The chemical problem at this site is to cover exposed hydrocarbon and aromatic side chains while accommodating the charges and backbone groups scattered among them. The target is an AraC effector-binding domain-containing protein from Betaproteobacteria, possibly one domain of it, and the binder is a helical miniprotein of 87 residues. The structures here are computed, so every effect on binding is a prediction, not a measurement.

Target sequence: MEIQQTDVTPVIFTSKQLCLRDIGVFAAEQTPLLFAEIARHQLGINGPCIFVYYQVPQDAQSLFTLDICIPVSHPDAYAGDFACKTLAPIVCAVRHYQGPLTDLFNVGYAPLITEIQQSGRAFSGESREIYHLWESPESNNNQIEIQFGLIPN

Starting binder: MSKIEKFLENAEEIIKGMPEEQRERAEELIEDFKEVYEKHGGENADEAIEGLDFLLRQLSQAAESGDEKKFNRVMSLARLLIWAMIR

Computed backbone of the complex, before any changes:
């Protein structure tokens, strides 16, 4: 099981409390707005898009918080309609997934969750998806890094 | 000239200066955007154009510098933006 500590990451972000089925609509609504804001305020893109999940439930009807984050170079003077923050470092178990979105859970998340359970480590409640390469939901070439936050030993 | 027509004109200029492989990928991106814009344009379409124009200029800078990792990252963000316009 690969374990790493992440870096401090300044981001522009949008946040919503939603359920699993609403993620697509939220991303579709907000992504154009985020990129326009980065352009308008010359924030500078500094990394891949990051989805941060807080306390994801086991069922599709329960609410959780999703932050859609884009790393930026120049967050300091931002006074627009969105917010900037710094993603704190987390200790996490990592799995790199390549393939279509439909297989993300069974091929990406499920094996990682099994490894964590077998290790005896405890999930912190925060997880992240790092979209290193994205083409389309159906693409076999998407590269998504899954990070499951762990409670430190 | 409409905002979309102006964008497409500028995009053609930016893309033609890229190396062949990167130019073909950028042309495909713009064709996908045109199709999505025609089918699903409306709410936030102006913001999508602004964001995509910015990302296209970043692609051009990456292509010019030969930075394949940056090119792929920016292409991924551009495709995420376009895909997000589909509901």
């Amino acid at each position: 099981m690969e374990i790493q500590q992440t870096d401090v990451t300044p981001v522009i972000f949008t946040s919503k409390q939603l359920c699993l089925r609403d993620i697509g609509v939220f991303a579709a609504e907000q992504t154009p707005l985020l990129f326009a804001e980065i352009a308008r305020h010359q924030l500078g893109i500094n990394g891949p898009c990051i989805f941060v999940y807080y306390q994801v439930p086991q069922d599709a009807q329960s609410l959780f918080t999703l932050d859609i984050c884009i790393p930026v170079s120049h967050p300091d003077a931002y006074a627009g309609d969105f917010a900037c923050k710094t993603l704190a470092p987390i200790v996490c178990a990592v799995r790199h997934y390549q393939g279509p979105l439909t297989d993300l859970f069974n091929v990406g998340y499920a094996p990682l969750i099994t490894e964590i359970q077998q290790s005896g480590r405890a999930f912190s409640g925060e997880s992240r998806e790092i979209y290193h390469l994205w083409e389309s939901p159906e693409s076999n070439n998407n590269q998504i890094e899954i990070q499951f936050g762990l409670i430190p030993n | 000239m409409s905002k979309i027509e102006k964008f497409l004109e500028n995009a053609e200029e930016i893309i033609k200066g890229m190396p062949e492989e990167q130019r073909e990928r950028a042309e495909e991106l713009i064709e996908d955007f045109k199709e999505v814009y025609e089918k699903h344009g409306g709410e936030n379409a102006d913001e999508a154009i602004e964001g995509l124009d910015f990302l296209l200029r970043q692609l051009s800078q990456a292509a010019e510098s030969g930075d394949e990792k940056k090119f792929n990252r920016v292409m991924s963000l551009a495709r995420l933006l376009i895909w997000a316009m589909i509901r």

The binder's third helix lies against the target helix bearing P32, F35 and R40, while its fourth reaches the target's strands and the loop containing W134. Each round is compared with the baseline, the best design so far, which is initially the starting binder.

Round 1 combines A48L, W83Y and A84L, and the modelled interaction gets weaker. Binder position 48 only grazes target P32 with either side chain. In helix 4, Y83 keeps target P137 but loses W134, while L84 adds target A27 to its contact with T31, and binder L80 gains target Y131. The smaller ring at 83 may cost something, but the swaps cannot be separated here.

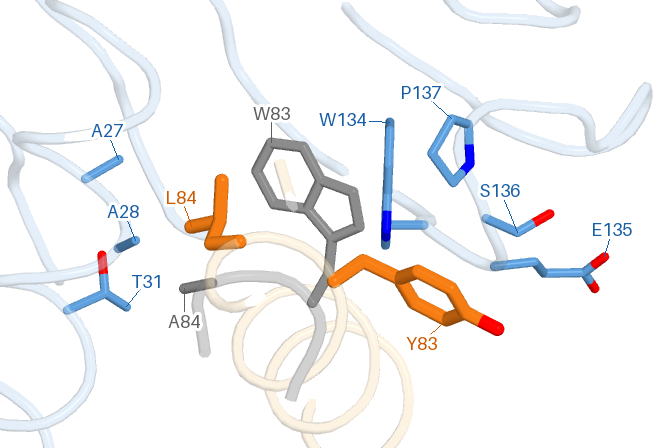
A84L and W83Y near target A27, T31, W134 and P137, with old side chains gray, new ones orange and target residues blue. The close-ups each come from a single predicted structure, whose polar contacts are dashed; the text follows the consensus of the predictions, so the two can differ.

Round 2 tries L55P, which is strongly disfavored by the calculation. L55, in helix 3, rests against target F35, and with proline no reliable bound arrangement emerges. Proline lacks the amide hydrogen that a helix needs, so it probably distorts the backbone as well as removing a hydrophobic contact.

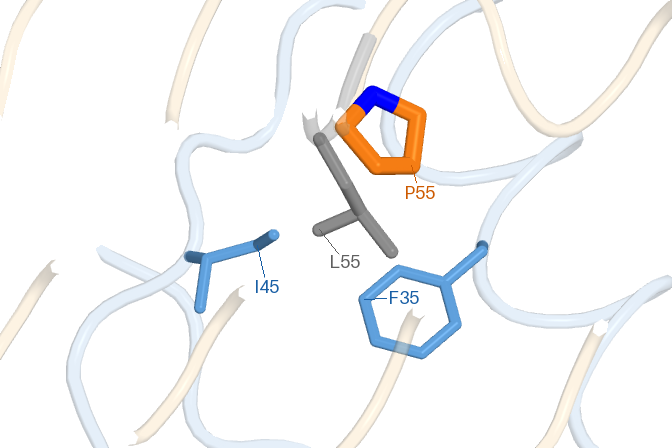
L55P beside target F35 and I45.

In round 3, A84L alone is predicted to bind worse. Alanine touches target T31, and leucine again reaches A27 as well. The contacts do not explain the loss, but they show that touching more of the target need not mean fitting it better.

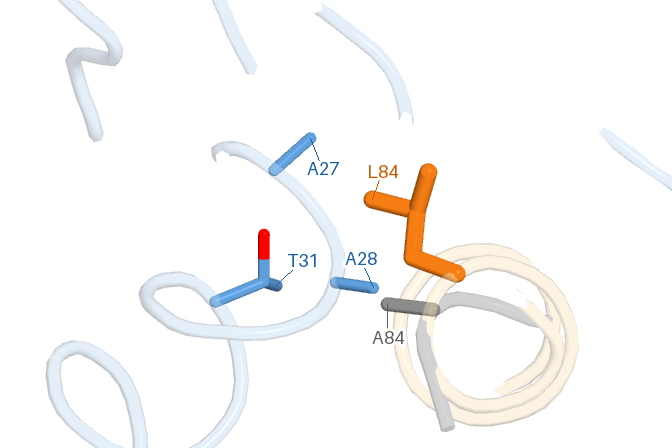
A84L with target A27, A28 and T31.

Round 4 tests A84F, and the modelled interaction gets much stronger. Phenylalanine touches target A27 and T31, as leucine did, but also reaches F51 on a strand. Nearby, binder L80 gains target Y131 and binder W83 gains target L101. A flat aromatic ring seems to fill this space in a way that branched leucine cannot. F84 joins the baseline.

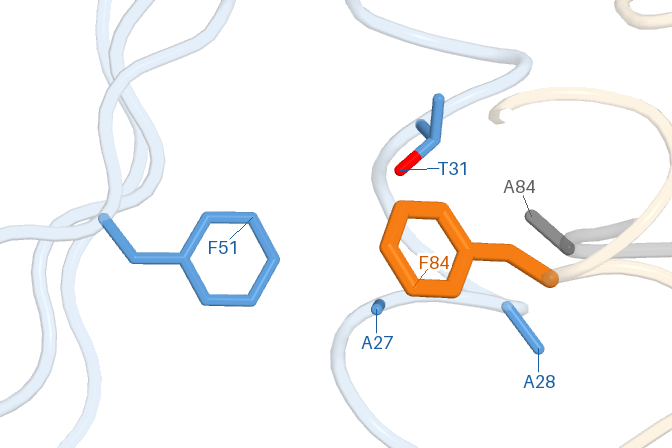
A84F with target A27, A28, T31 and F51.

S76P, in round 5, is expected to hurt badly. Binder S76 sits in helix 4 against target L133 and W134 and hydrogen-bonds to the W134 backbone. The proline variant has no dependable docked structure, plausibly because it both loses the hydroxyl and strains the helix.

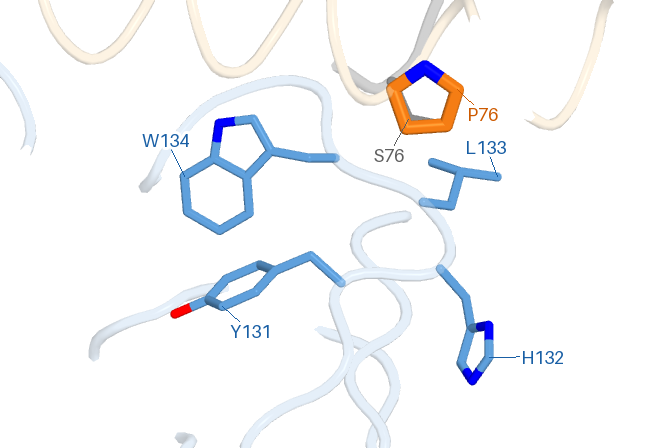
S76P next to target Y131, H132, L133 and W134.

Round 6 brings L77R, computed to be highly unfavorable. In helix 4, L77 nestles among target F35, I45 and C49. Arginine keeps the first two but loses C49, and binder N44, R73 and S76 lose packing against target P32, G47 and W134, respectively. A long, charged side chain probably fits this greasy patch poorly and unsettles its neighbours.

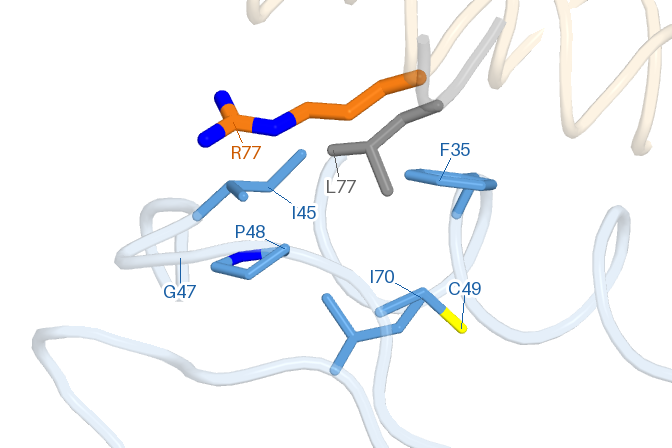
L77R among target F35, I45, C49 and I70.

With E47N in round 7, the binder is predicted to bind worse. Its E47, in helix 3, lies across target P32, L33 and A36, whereas asparagine only brushes P32. Binder N44, in the preceding loop, also loses its hydrogen bond to the target E29 backbone and its packing on P32 and L33. Glutamate may offer a useful stretch of hydrocarbon where asparagine places a polar amide.

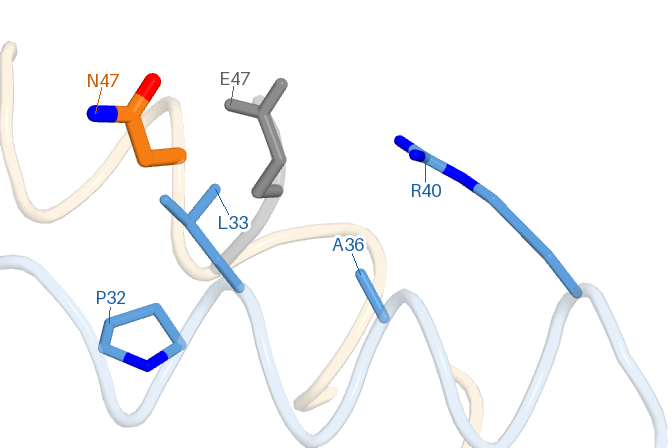
E47N facing target P32, L33, A36 and R40.

Round 8 groups L77N, W83F and R87Q, and predicted binding is essentially unchanged. N77 retains only target F35, F83 gives up target L101 but keeps W134 and P137, and the terminal Q87 touches target G24 and A28 just as arginine does. Binder N44 and S76 also shed some packing. The contacts do not explain why these losses are tolerated, and one swap could be masking another. The baseline stays as it is.

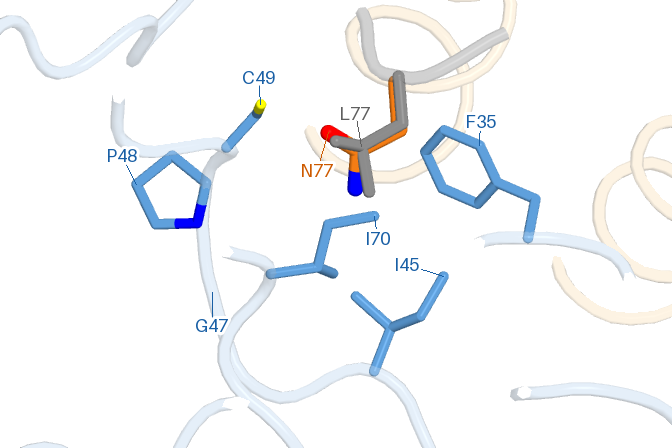
L77N among target F35, I45, C49 and I70.

Round 9 makes F54V, and the modelled interaction gets much weaker. From helix 3, the F54 ring spans target I38, A39 and I45, while valine reaches only A39. Being hydrophobic is apparently not enough when the side chain is too short to cover the isoleucines. Valine's modest helix propensity may add to the cost.

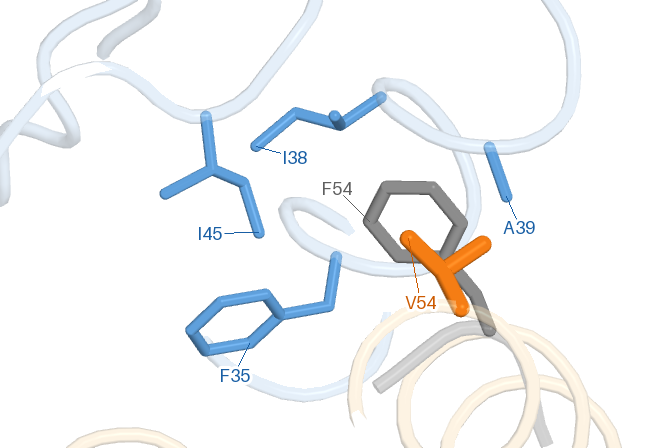
F54V with target F35, I38, A39 and I45.

The calculation strongly disfavors S76Y in round 10. Where serine fits against target L133 and W134, tyrosine yields no trustworthy complex. Although it has a hydroxyl, that group sits beyond a bulky ring and is unlikely to reproduce serine's bond to the target backbone. Together with proline, this suggests a tight spot that needs a small hydrogen-bond donor.

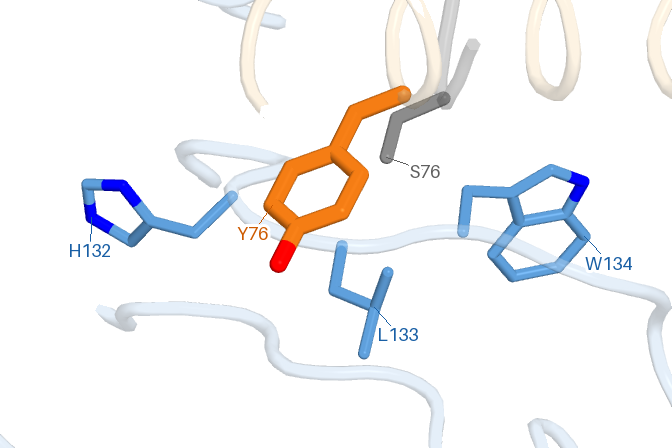
S76Y next to target H132, L133 and W134.

R73V, in round 11, is computed to be about neutral. Arginine and valine both contact target G47 and P48 from helix 4, so neither length nor positive charge appears essential here. The swap is not carried forward.

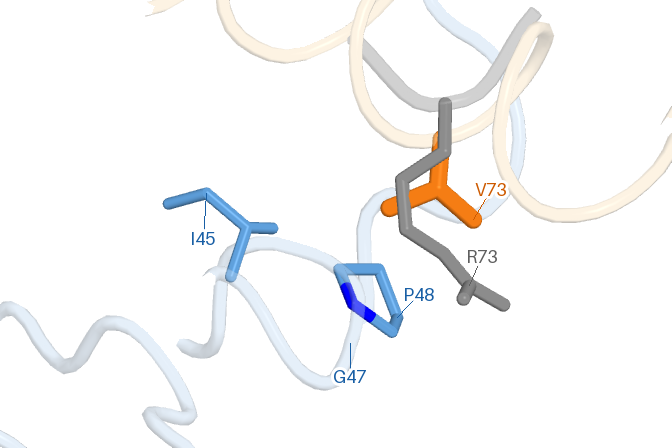
R73V beside target I45, G47 and P48.

Round 12 introduces L81Q, which is expected to hurt. Glutamine touches the same target residues as this helix 4 leucine, namely T31, P32 and F35, but binder N44 and E47 both lose contact with P32. The likely cost is an amide set against a largely nonpolar surface, where it gives up water without finding good hydrogen-bond partners.

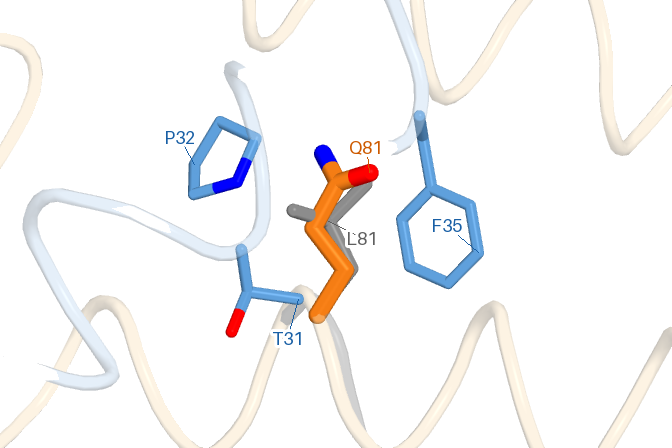
L81Q against target T31, P32 and F35.

Round 13 puts N44P, E50Q and F54L together, and the design is predicted to bind far worse, with no credible docking. In the baseline, N44 hydrogen-bonds to the target E29 backbone, E50 forms a salt bridge with target R40, and F54 covers target I38, A39 and I45. The swaps remove a donor, a charge and an aromatic ring at once, so none can be singled out.

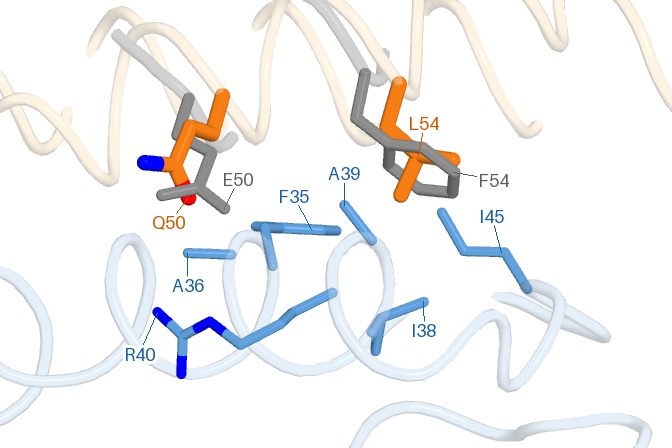
F54L and E50Q near target I38, A39, R40 and I45.

In round 14, E47K is computed to be very unfavorable. Lysine keeps target L33 but loses P32 and A36, and binder N44 again loses its hydrogen bond and packing. Positive charge near target R40 could contribute, but neutral asparagine displaced N44 too, so a poor local fit may be the shared problem.

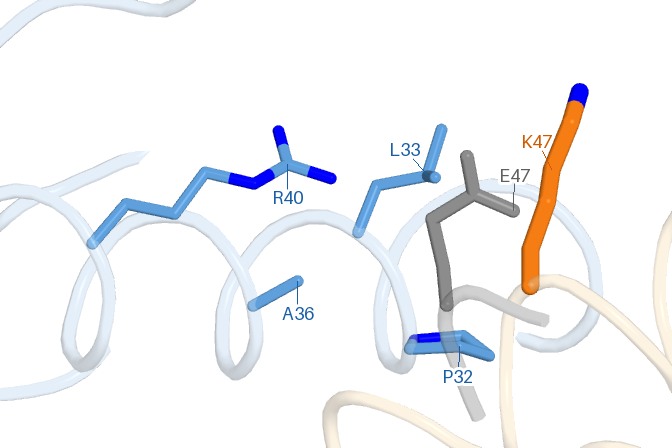
E47K facing target P32, L33, A36 and R40.

Round 15 tries L77Q, and the modelled interaction gets far weaker. Leucine's packing on target F35, I45 and C49 gives way to a complex that cannot be placed with confidence. As with arginine, a long polar side chain seems ill suited to this patch. The shorter asparagine was tolerated alongside other swaps, so polarity alone may not be the whole explanation.

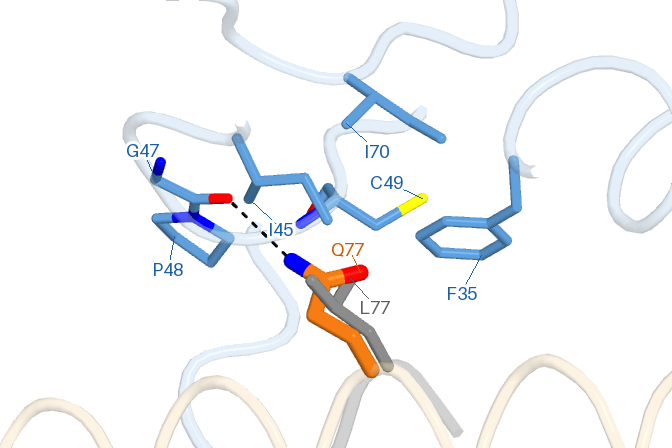
L77Q among target F35, I45, C49 and I70.

Round 16 combines E47A, R73T and R87Q, a set favored by the calculation. A47 keeps target P32 and L33 while releasing A36, T73 keeps target G47 and P48, and Q87 keeps target G24 but not A28. Elsewhere, binder F54 gains target Q42, L55 gains target I45, and K70 hydrogen-bonds to the I45 backbone, although binder A48 leaves target P32. Smaller side chains may let the helices settle toward the I45 loop, but no single swap can take the credit. Alanine does suggest that position 47 needs no negative charge, and it preserves the N44 contacts that asparagine and lysine disturbed. All three swaps enter the baseline.

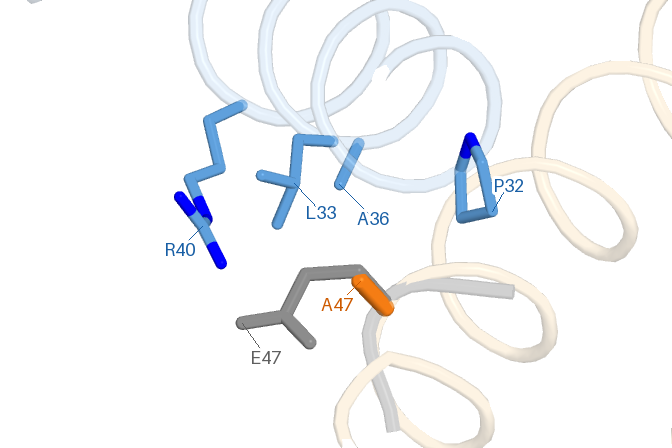
E47A facing target P32, L33, A36 and R40.

The best design overall therefore carries E47A, R73T, A84F and R87Q. It is predicted to bind far better than the starting binder, and its interface is modelled with confidence.

Final binder: MSKIEKFLENAEEIIKGMPEEQRERAEELIEDFKEVYEKHGGENADAAIEGLDFLLRQLSQAAESGDEKKFNTVMSLARLLIWFMIQ

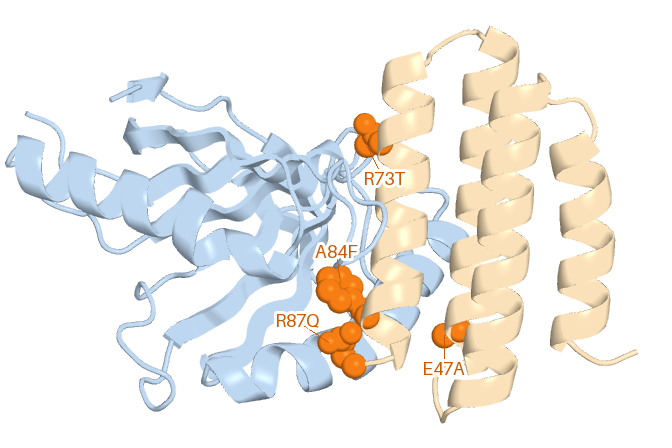
The final complex, with the target pale blue, the binder pale orange and the side chains that differ from the start as orange spheres.

For this target, the predictions favor a hydrophobic core with well-matched shapes. Binder position 84 does best with an aromatic ring that reaches target F51, and position 54 with one that spans target I38, A39 and I45. Leucines at binder 55, 77 and 81 surround target F35, while binder L80 and W83 cover target W134, though these last two are never swapped alone.

Around that core, the predictions favor a small serine at binder 76, bonded to the target W134 backbone, and a residue at binder 47, such as alanine, that leaves N44 bonded to the target E29 backbone. The salt bridge from binder E50 to target R40 persists in the best design, but its separate worth is untested. Binder positions 73 and 87 appear more permissive. The calculations argue against proline in the contacting helices, bulk at binder 76, valine at 54, leucine at 84, asparagine or lysine at 47, and long polar side chains at 77 or 81.